# Side-chain replacements in a minibinder against an IrrE N-terminal-like domain protein

The starting design is a 72-residue minibinder that lays its second strand and second helix against its target, an IrrE N-terminal-like domain-containing protein.

Target sequence: MTADDLLTYAQAHGLHIIECPLPGTLCGLYDDTTRTIYLHDRLNGRQRRCTLLHELIHAHYHDGPRTGPYGAREEQRTRRLTASTLISLPEYRLAEQIYDGDVYRMACELDVTVQVLRDYQALLVEQPAAMTAQRAYA

Starting design: MIKFILTEDKNGNVFYFFKLEGPYTGEEVLKALEEAAEYVLAKYPPERLFVALRFFEIMRKLFSEQAKKEAQ

Folding the sequences together gives this model.
């Protein structure tokens, strides 16, 4: 699933994509009032791919303002779905074995940002039994 | 250099986005956004500007926070 695939999906669903300067480290933003995704205009390929999916998930749920406890829940859900959509367990385990847990090299191999990889790792901590139980079956 | 690009969707809504060449302060971006807003308000009827005015509102809020940090 490439950034171009995600752009095609967004356009097919009537979303507007604007690439523009954004302040600080902000990579993207979704505004449901105008159904518009804003992307920082200087993202690298991984950042753009991860950011675009992140904002598309907000768009799918018609997420509103980003403040307060409701905004925090929307962001947490979106991070979880972004990570689980872009990374599969078999891909993660192979990358972990090859690179001996080096998160930078793993993120490069999986074609995601380090933040998305760390979000995936947080999901695995919540479900530790799944990793051990699956290996026991043969 | 600040470059503004106008486009329209199939419903006639005016879109507005910009490009910045090199680093700018938050205040410089805010000034440019205000100038762009004055331009579109003079050229287009308000009913075609919902998307563009929302864009300016969002960018103004974001870059106002940057300008405050720069003033510290």
């Amino acid at each position: 699933m490439t950034a171009d695939d995600l752009l095609t999906y967004a356009q097919a669903h009537g979303l507007h994509i604007i690439e523009c300067p954004l302040p600080g480290t902000l990579c993207g933003l979704y505004d449901d009032t105008t159904r518009t995704i804003y992307l920082h205009d200087r993202l690298n390929g991984r950042q753009r791919r991860c950011t675009l999916l992140h904002e598309l998930i907000h768009a799918h749920y018609h997420d509103g303002p980003r403040t307060g406890p409701y905004g925090a829940r929307e962001e947490q859900r979106t991070r979880r779905l972004t990570a689980s959509t872009l990374i599969s367990l078999p891909e993660y385990r192979l990358a972990e074995q090859i690179y001996d847990g080096d998160v930078y090299r793993m993120a490069c191999e999986l074609d995601v940002t380090v933040q998305v990889l760390r979000d995936y790792q947080a999901l695995l901590v919540e479900q530790p039994a799944a990793m051990t139980a699956q290996r026991a079956y043969a | 250099m600040i470059k503004f690009i106008l486009t329209e969707d199939k419903n006639g809504n005016v879109f507005y986005f910009f490009k910045l060449e090199g680093p700018y302060t938050g205040e410089e971006v805010l000034k440019a956004l205000e100038e762009a807003a004055e331009y579109v308000l003079a050229k287009y009827p308000p009913e075609r500007l919902f998307v563009a005015l929302r864009f300016f509102e969002i960018m103004r809020k974001l870059f106002s926070e940057q300008a405050k940090k720069e003033a510290q």

Along the binder's strand, Phe15 meets target His16 and Ile18, Phe17 also reaches Ile18, and Phe18 and Leu20 rest against target Pro21. From the helix, Phe55, Ile58 and Met59 gather around target Tyr38, while Leu62, Phe63 and Gln66 cover the target loop around Pro23. Binder Arg54 forms a salt bridge with target Asp31.

Every structure and binding outcome here comes from computation, not from experiment. Each round makes one replacement in the current lead, the best design so far.

## The helix and the target's loops

The first round makes the replacement L62W. The predicted outcome for binding is a steep decline. Binder Leu62 nestles among target Pro23, Leu26 and Leu29, whereas the tryptophan variant cannot be placed reliably on the target. Its fused rings may be too bulky for this hydrophobic patch, though there are no new contacts to check that against. Leucine stays.

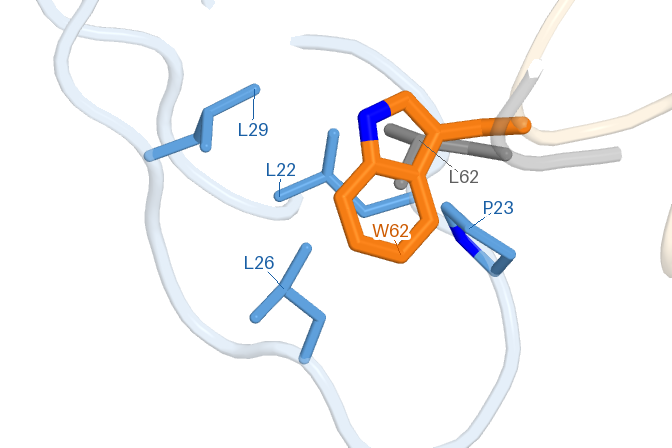
L62W beside target Leu22, Pro23, Leu26 and Leu29, with the old side chain in gray, the new one in orange and target residues in blue. Here and below, any dashes link polar atoms that lie close in one sampled model; the text goes by what most predictions agree on, which may be fewer bonds.

Here is what F63W does to this binder: it raises predicted affinity. Binder Trp63 lies against target Pro21, Leu22 and Pro23, just as phenylalanine did. Aromatic faces pair well with proline rings, and the broader indole probably covers the same loop more fully. This variant becomes the current lead.

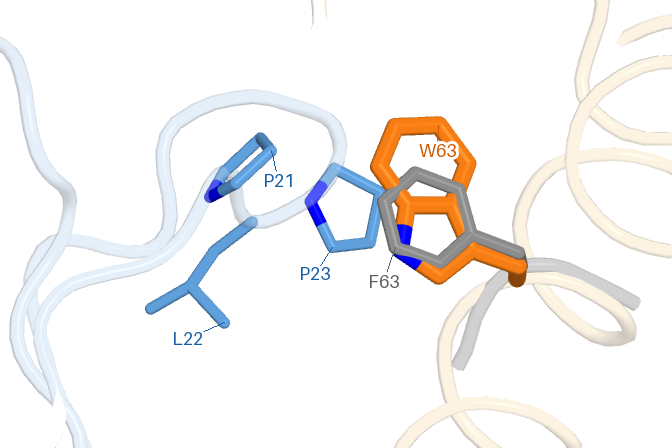
F63W with target Pro21, Leu22 and Pro23.

Against the current lead, A71E likely ties on modelled binding. Position 71 is near the end of the binder's helix, where neither alanine nor glutamate keeps in touch with the target. The added charge apparently has nothing to act on, and it is not carried forward.

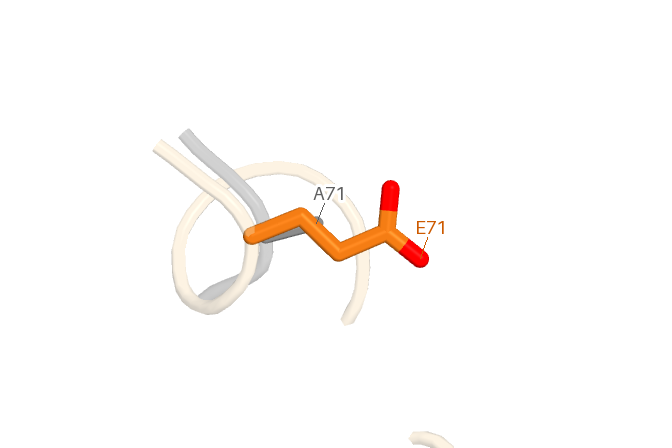
A71E, with no target residue near enough to draw.

With F50N, the modelled complex seems about as tightly bound. In the current lead, binder Phe50 leans on target Thr33 and Thr34, and the smaller, polar asparagine lets go of both. That contact appears to contribute little, but without a gain the lead keeps Phe50.

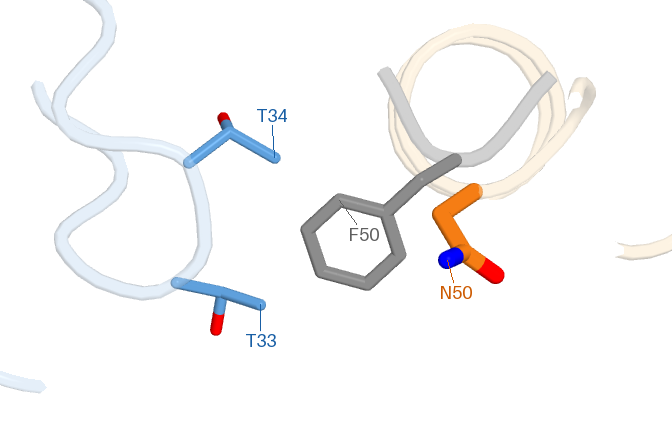
F50N with target Thr33 and Thr34.

## The strand near target Ile18

With Y16V in place, the target is predicted to be engaged better than by the current lead. Both tyrosine and valine at binder position 16 only graze target Ile18, so the contacts do not explain the gain. Valine's liking for strands is one possible contribution. The lead now carries F63W+Y16V.

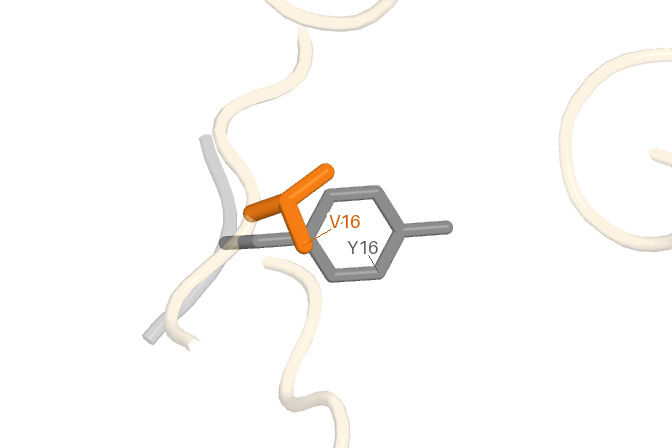
Y16V, with no target residue close enough to appear.

## The helix over target Asp31 and Tyr38

Introducing R54V sharply decreases the binder's predicted affinity. Binder Arg54 pairs its positive charge with target Asp31 and lies along Thr33 and Thr34. Short, uncharged valine retains only the Thr34 contact. Losing the salt bridge is probably the main cost, although the lost packing may add to it. Arginine stays.

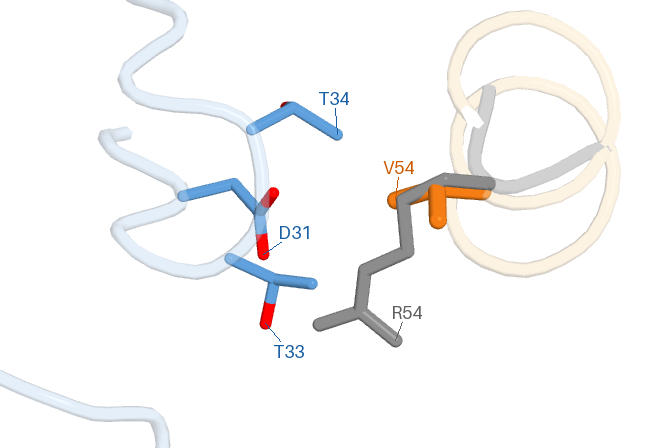
R54V with target Asp31, Thr33 and Thr34.

Another replacement is made at the same position, R54D. The computed outcome is again a large decline, and this time no dependable bound arrangement emerges. Aspartate would put a negative charge near target Asp31, where repulsion is plausible. Since neutral valine also fares badly, the simplest shared explanation is the missing arginine, which the lead retains.

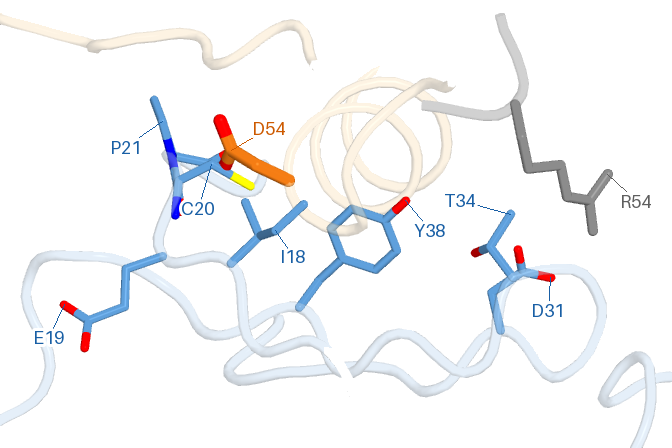
R54D overlaid on the lead's pose, with target residues including Asp31, Thr34 and Tyr38.

As for M59Y, it lowers predicted affinity. Binder Met59 fits among target Cys20, Leu22 and Tyr38. Tyrosine keeps Cys20 and reaches Pro21, hydrogen bonding to its backbone, but gives up Leu22 and Tyr38. Elsewhere, binder Phe15 and Phe17 pick up target Ile18, while binder Phe18 leaves Cys20 and Pro21 and binder Leu62 leaves Leu29. The rigid ring seems to disturb more packing than its hydrogen bond repays, and it is set aside.

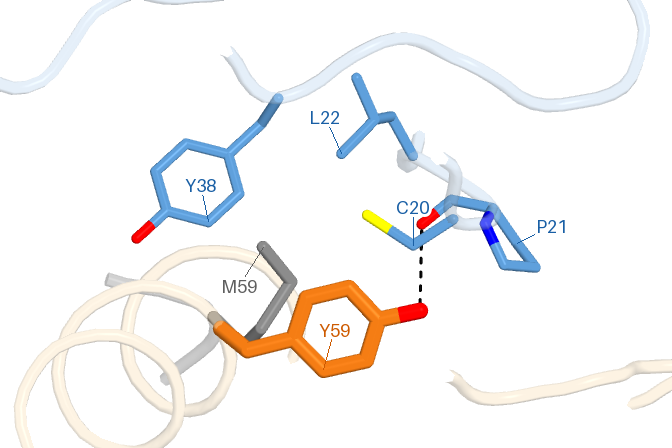
M59Y with target Cys20, Pro21, Leu22 and Tyr38.

Compared with the current lead, M59V likely loses on computed binding. Valine only brushes target Cys20 and Tyr38 and misses Leu22. Binder Phe55 gains target Ile18, but binder Leu62 again parts from Leu29. With both a larger and a shorter residue falling behind, the site appears to suit methionine's flexible reach, and Met59 is kept.

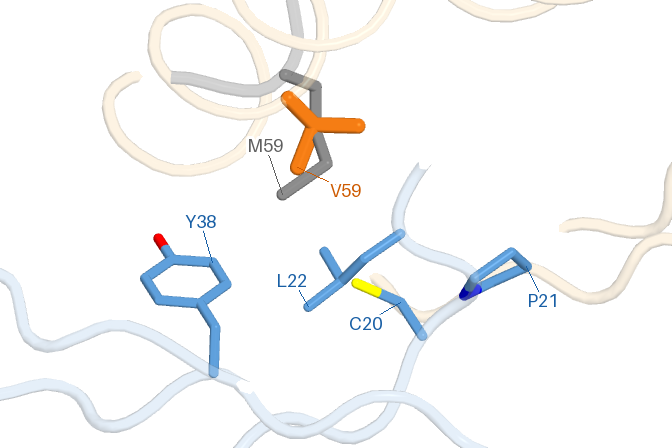
M59V with target Cys20, Pro21, Leu22 and Tyr38.

## The strand along target Glu19 to Pro21

With L20D, the modelled complex seems more loosely bound. Aspartate still touches target Pro21, as leucine did, and a backbone hydrogen bond to target Arg42 appears. Binder Val51 also settles against target Thr34. These additions do not account for a decline, but a charged group may be a poorer cover for proline's nonpolar ring, and costly to shield from water. Leu20 remains.

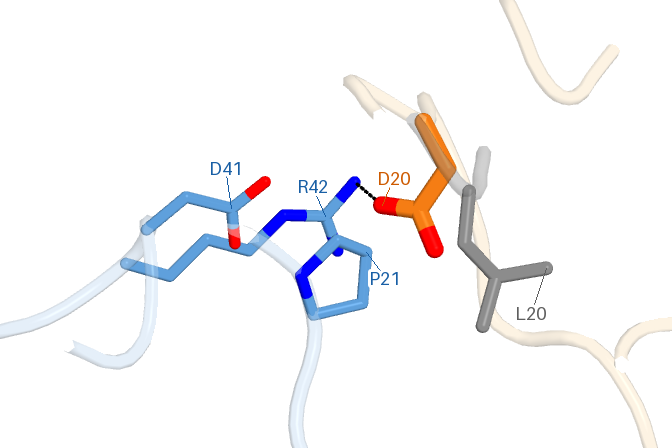
L20D with target Pro21, Asp41 and Arg42.

With F17S in place, the target is predicted to be engaged far better than by the current lead. In that lead, binder Phe17 no longer has a lasting target contact, whereas serine hydrogen bonds to the backbone of target Glu19. The helix adjusts too: binder Val51 gains target Thr34 and binder Phe55 gains Ile18, while binder Arg54 releases Thr33.

A small hydroxyl-bearing residue can satisfy an exposed backbone group on a strand, and removing the ring may also let the two proteins seat more closely. This round cannot separate those effects. The lead becomes F63W+Y16V+F17S.

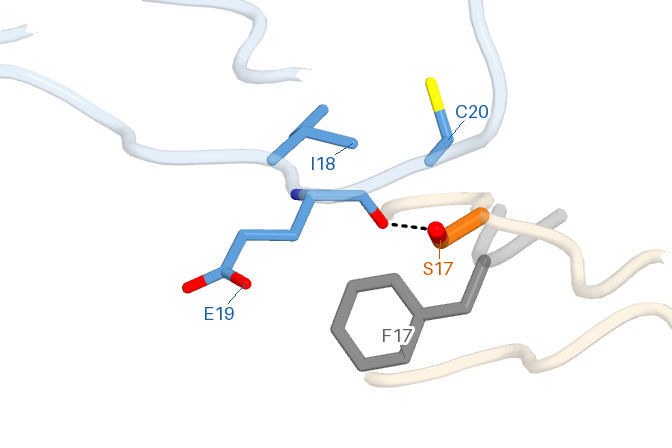
F17S with target Ile18, Glu19 and Cys20.

## The target's threonines and the binder's strands

Introducing F50K leaves predicted affinity essentially unchanged. Binder Phe50 sits against target Thr33 and Thr34, which lysine merely skims. Together with the asparagine result, this suggests that the position does not need an aromatic ring. The lead is unaltered.

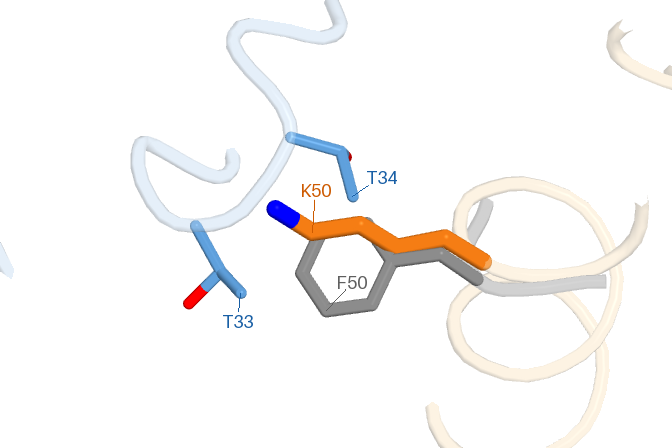
F50K with target Thr33 and Thr34.

The next replacement is V16F, and the computed outcome is no real change. Like valine, phenylalanine makes only glancing contact with target Ile18. Because a ring is tolerated here, bulk or strand preference alone is unlikely to explain valine's earlier advantage over tyrosine. The tyrosine hydroxyl may have mattered, though neighbouring binder position 17 has also changed since then. Val16 stays.

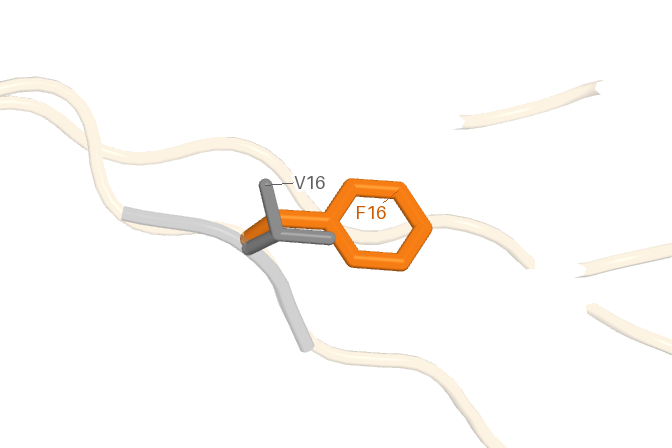
V16F, with no target residue within drawing distance.

What V51A does is keep expected affinity about level. Shortening this helix residue leaves only a light touch on target Thr34. Binder Arg54 regains target Thr33, while binder Phe55 slips off Ile18. These shifts seem either minor or mutually offsetting, and Val51 is retained.

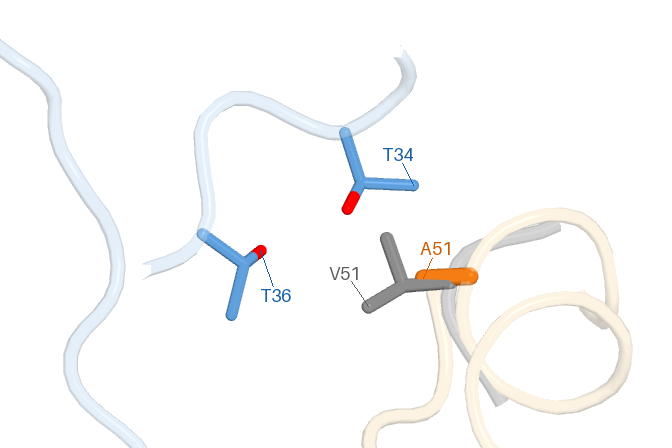
V51A with target Thr34 and Thr36.

Set against the current lead, E8K likely ties on predicted binding. Position 8 lies on the binder's first strand, and neither glutamate nor lysine has a persistent partner on the target. That probably explains why even a charge reversal goes unnoticed. The lead keeps Glu8.

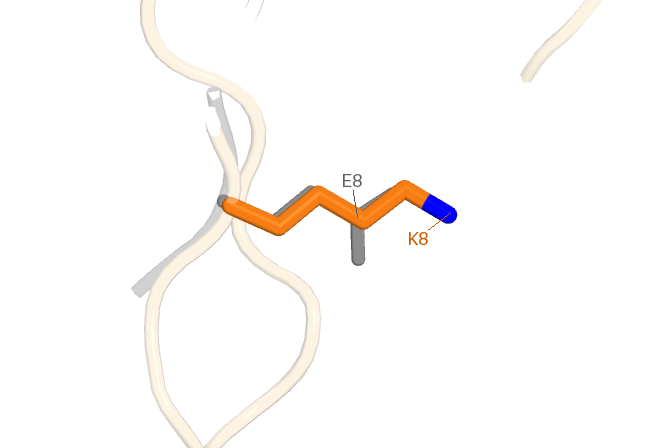
E8K, with no target residue near enough to show.

## The patches at target Leu26 and His16

With L62Y, the modelled complex seems about as tightly bound as the current lead. Tyrosine preserves leucine's contacts with target Pro23, Leu26 and Leu29. Binder Leu20 adds a backbone hydrogen bond to target Arg42, and binder Phe55 loses Ile18. The patch thus appears to accept a single ring, pointing to size or shape as tryptophan's difficulty, although that was tested in the starting design. Leu62 stays.

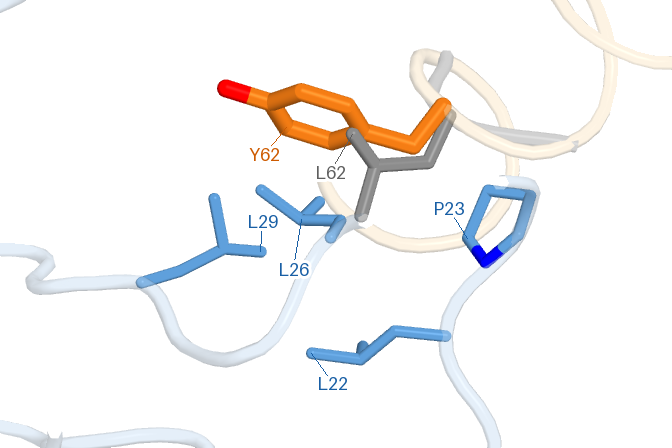
L62Y with target Leu22, Pro23, Leu26 and Leu29.

With F15S in place, the target is expected to be engaged about as well as by the current lead. Binder Phe15 rests on target His16, while serine gives that up and just reaches Ile18. Binder Arg54 recovers target Thr33 as binder Val51 leaves Thr34. The ring's contact with histidine looks dispensable, but the replacement brings no gain and is not adopted.

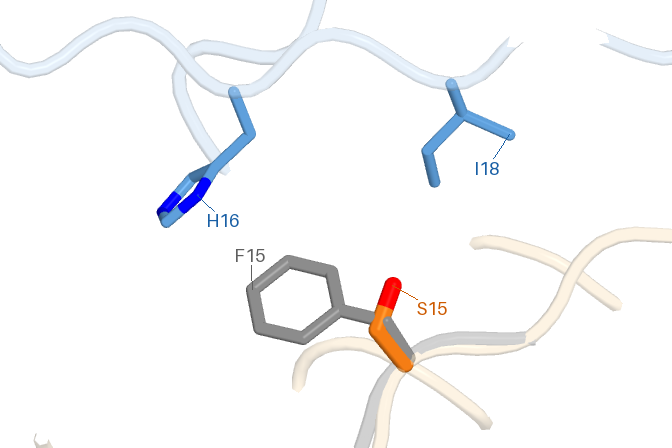
F15S with target His16 and Ile18.

## The whole interface

The best design of the series carries F63W+Y16V+F17S. It ranks far above the start in predicted binding, and its interface is modelled with confidence.

Final design: MIKFILTEDKNGNVFVSFKLEGPYTGEEVLKALEEAAEYVLAKYPPERLFVALRFFEIMRKLWSEQAKKEAQ

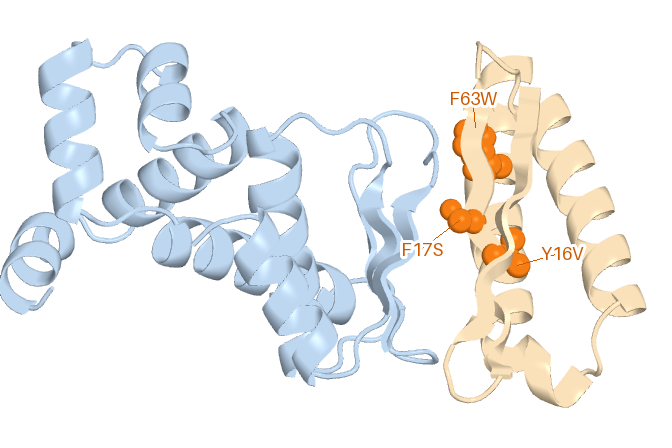
The whole final complex, with the target in pale blue, the binder in pale orange and the side chains that differ from the start as orange spheres.

On the binder's helix, the predictions favor arginine at 54 to pair with target Asp31, and flexible methionine at 59 among target Cys20, Leu22 and Tyr38. They prefer tryptophan to phenylalanine at 63, over the target's two prolines, and accept leucine or tyrosine at 62. On the strand, they favor small, polar serine at 17 facing the backbone of target Glu19, and hydrophobic leucine at 20 against Pro21. Valine or phenylalanine serves at 16, for reasons the contacts leave open.

Binder Phe18, Phe55, Ile58 and Gln66 also line the final interface, and binder Lys19 forms a salt bridge with target Asp41, but their preferences are untested. Positions 8, 15, 50, 51 and 71 tolerate the replacements tried. The predictions argue against valine or aspartate at 54, tyrosine or valine at 59, tryptophan at 62, aspartate at 20, and a return to Tyr16 or Phe17. Overall, they favor closely fitted hydrophobic cover for the target's proline loop, supported by the salt bridge to Asp31 and a hydrogen bond to the target's strand.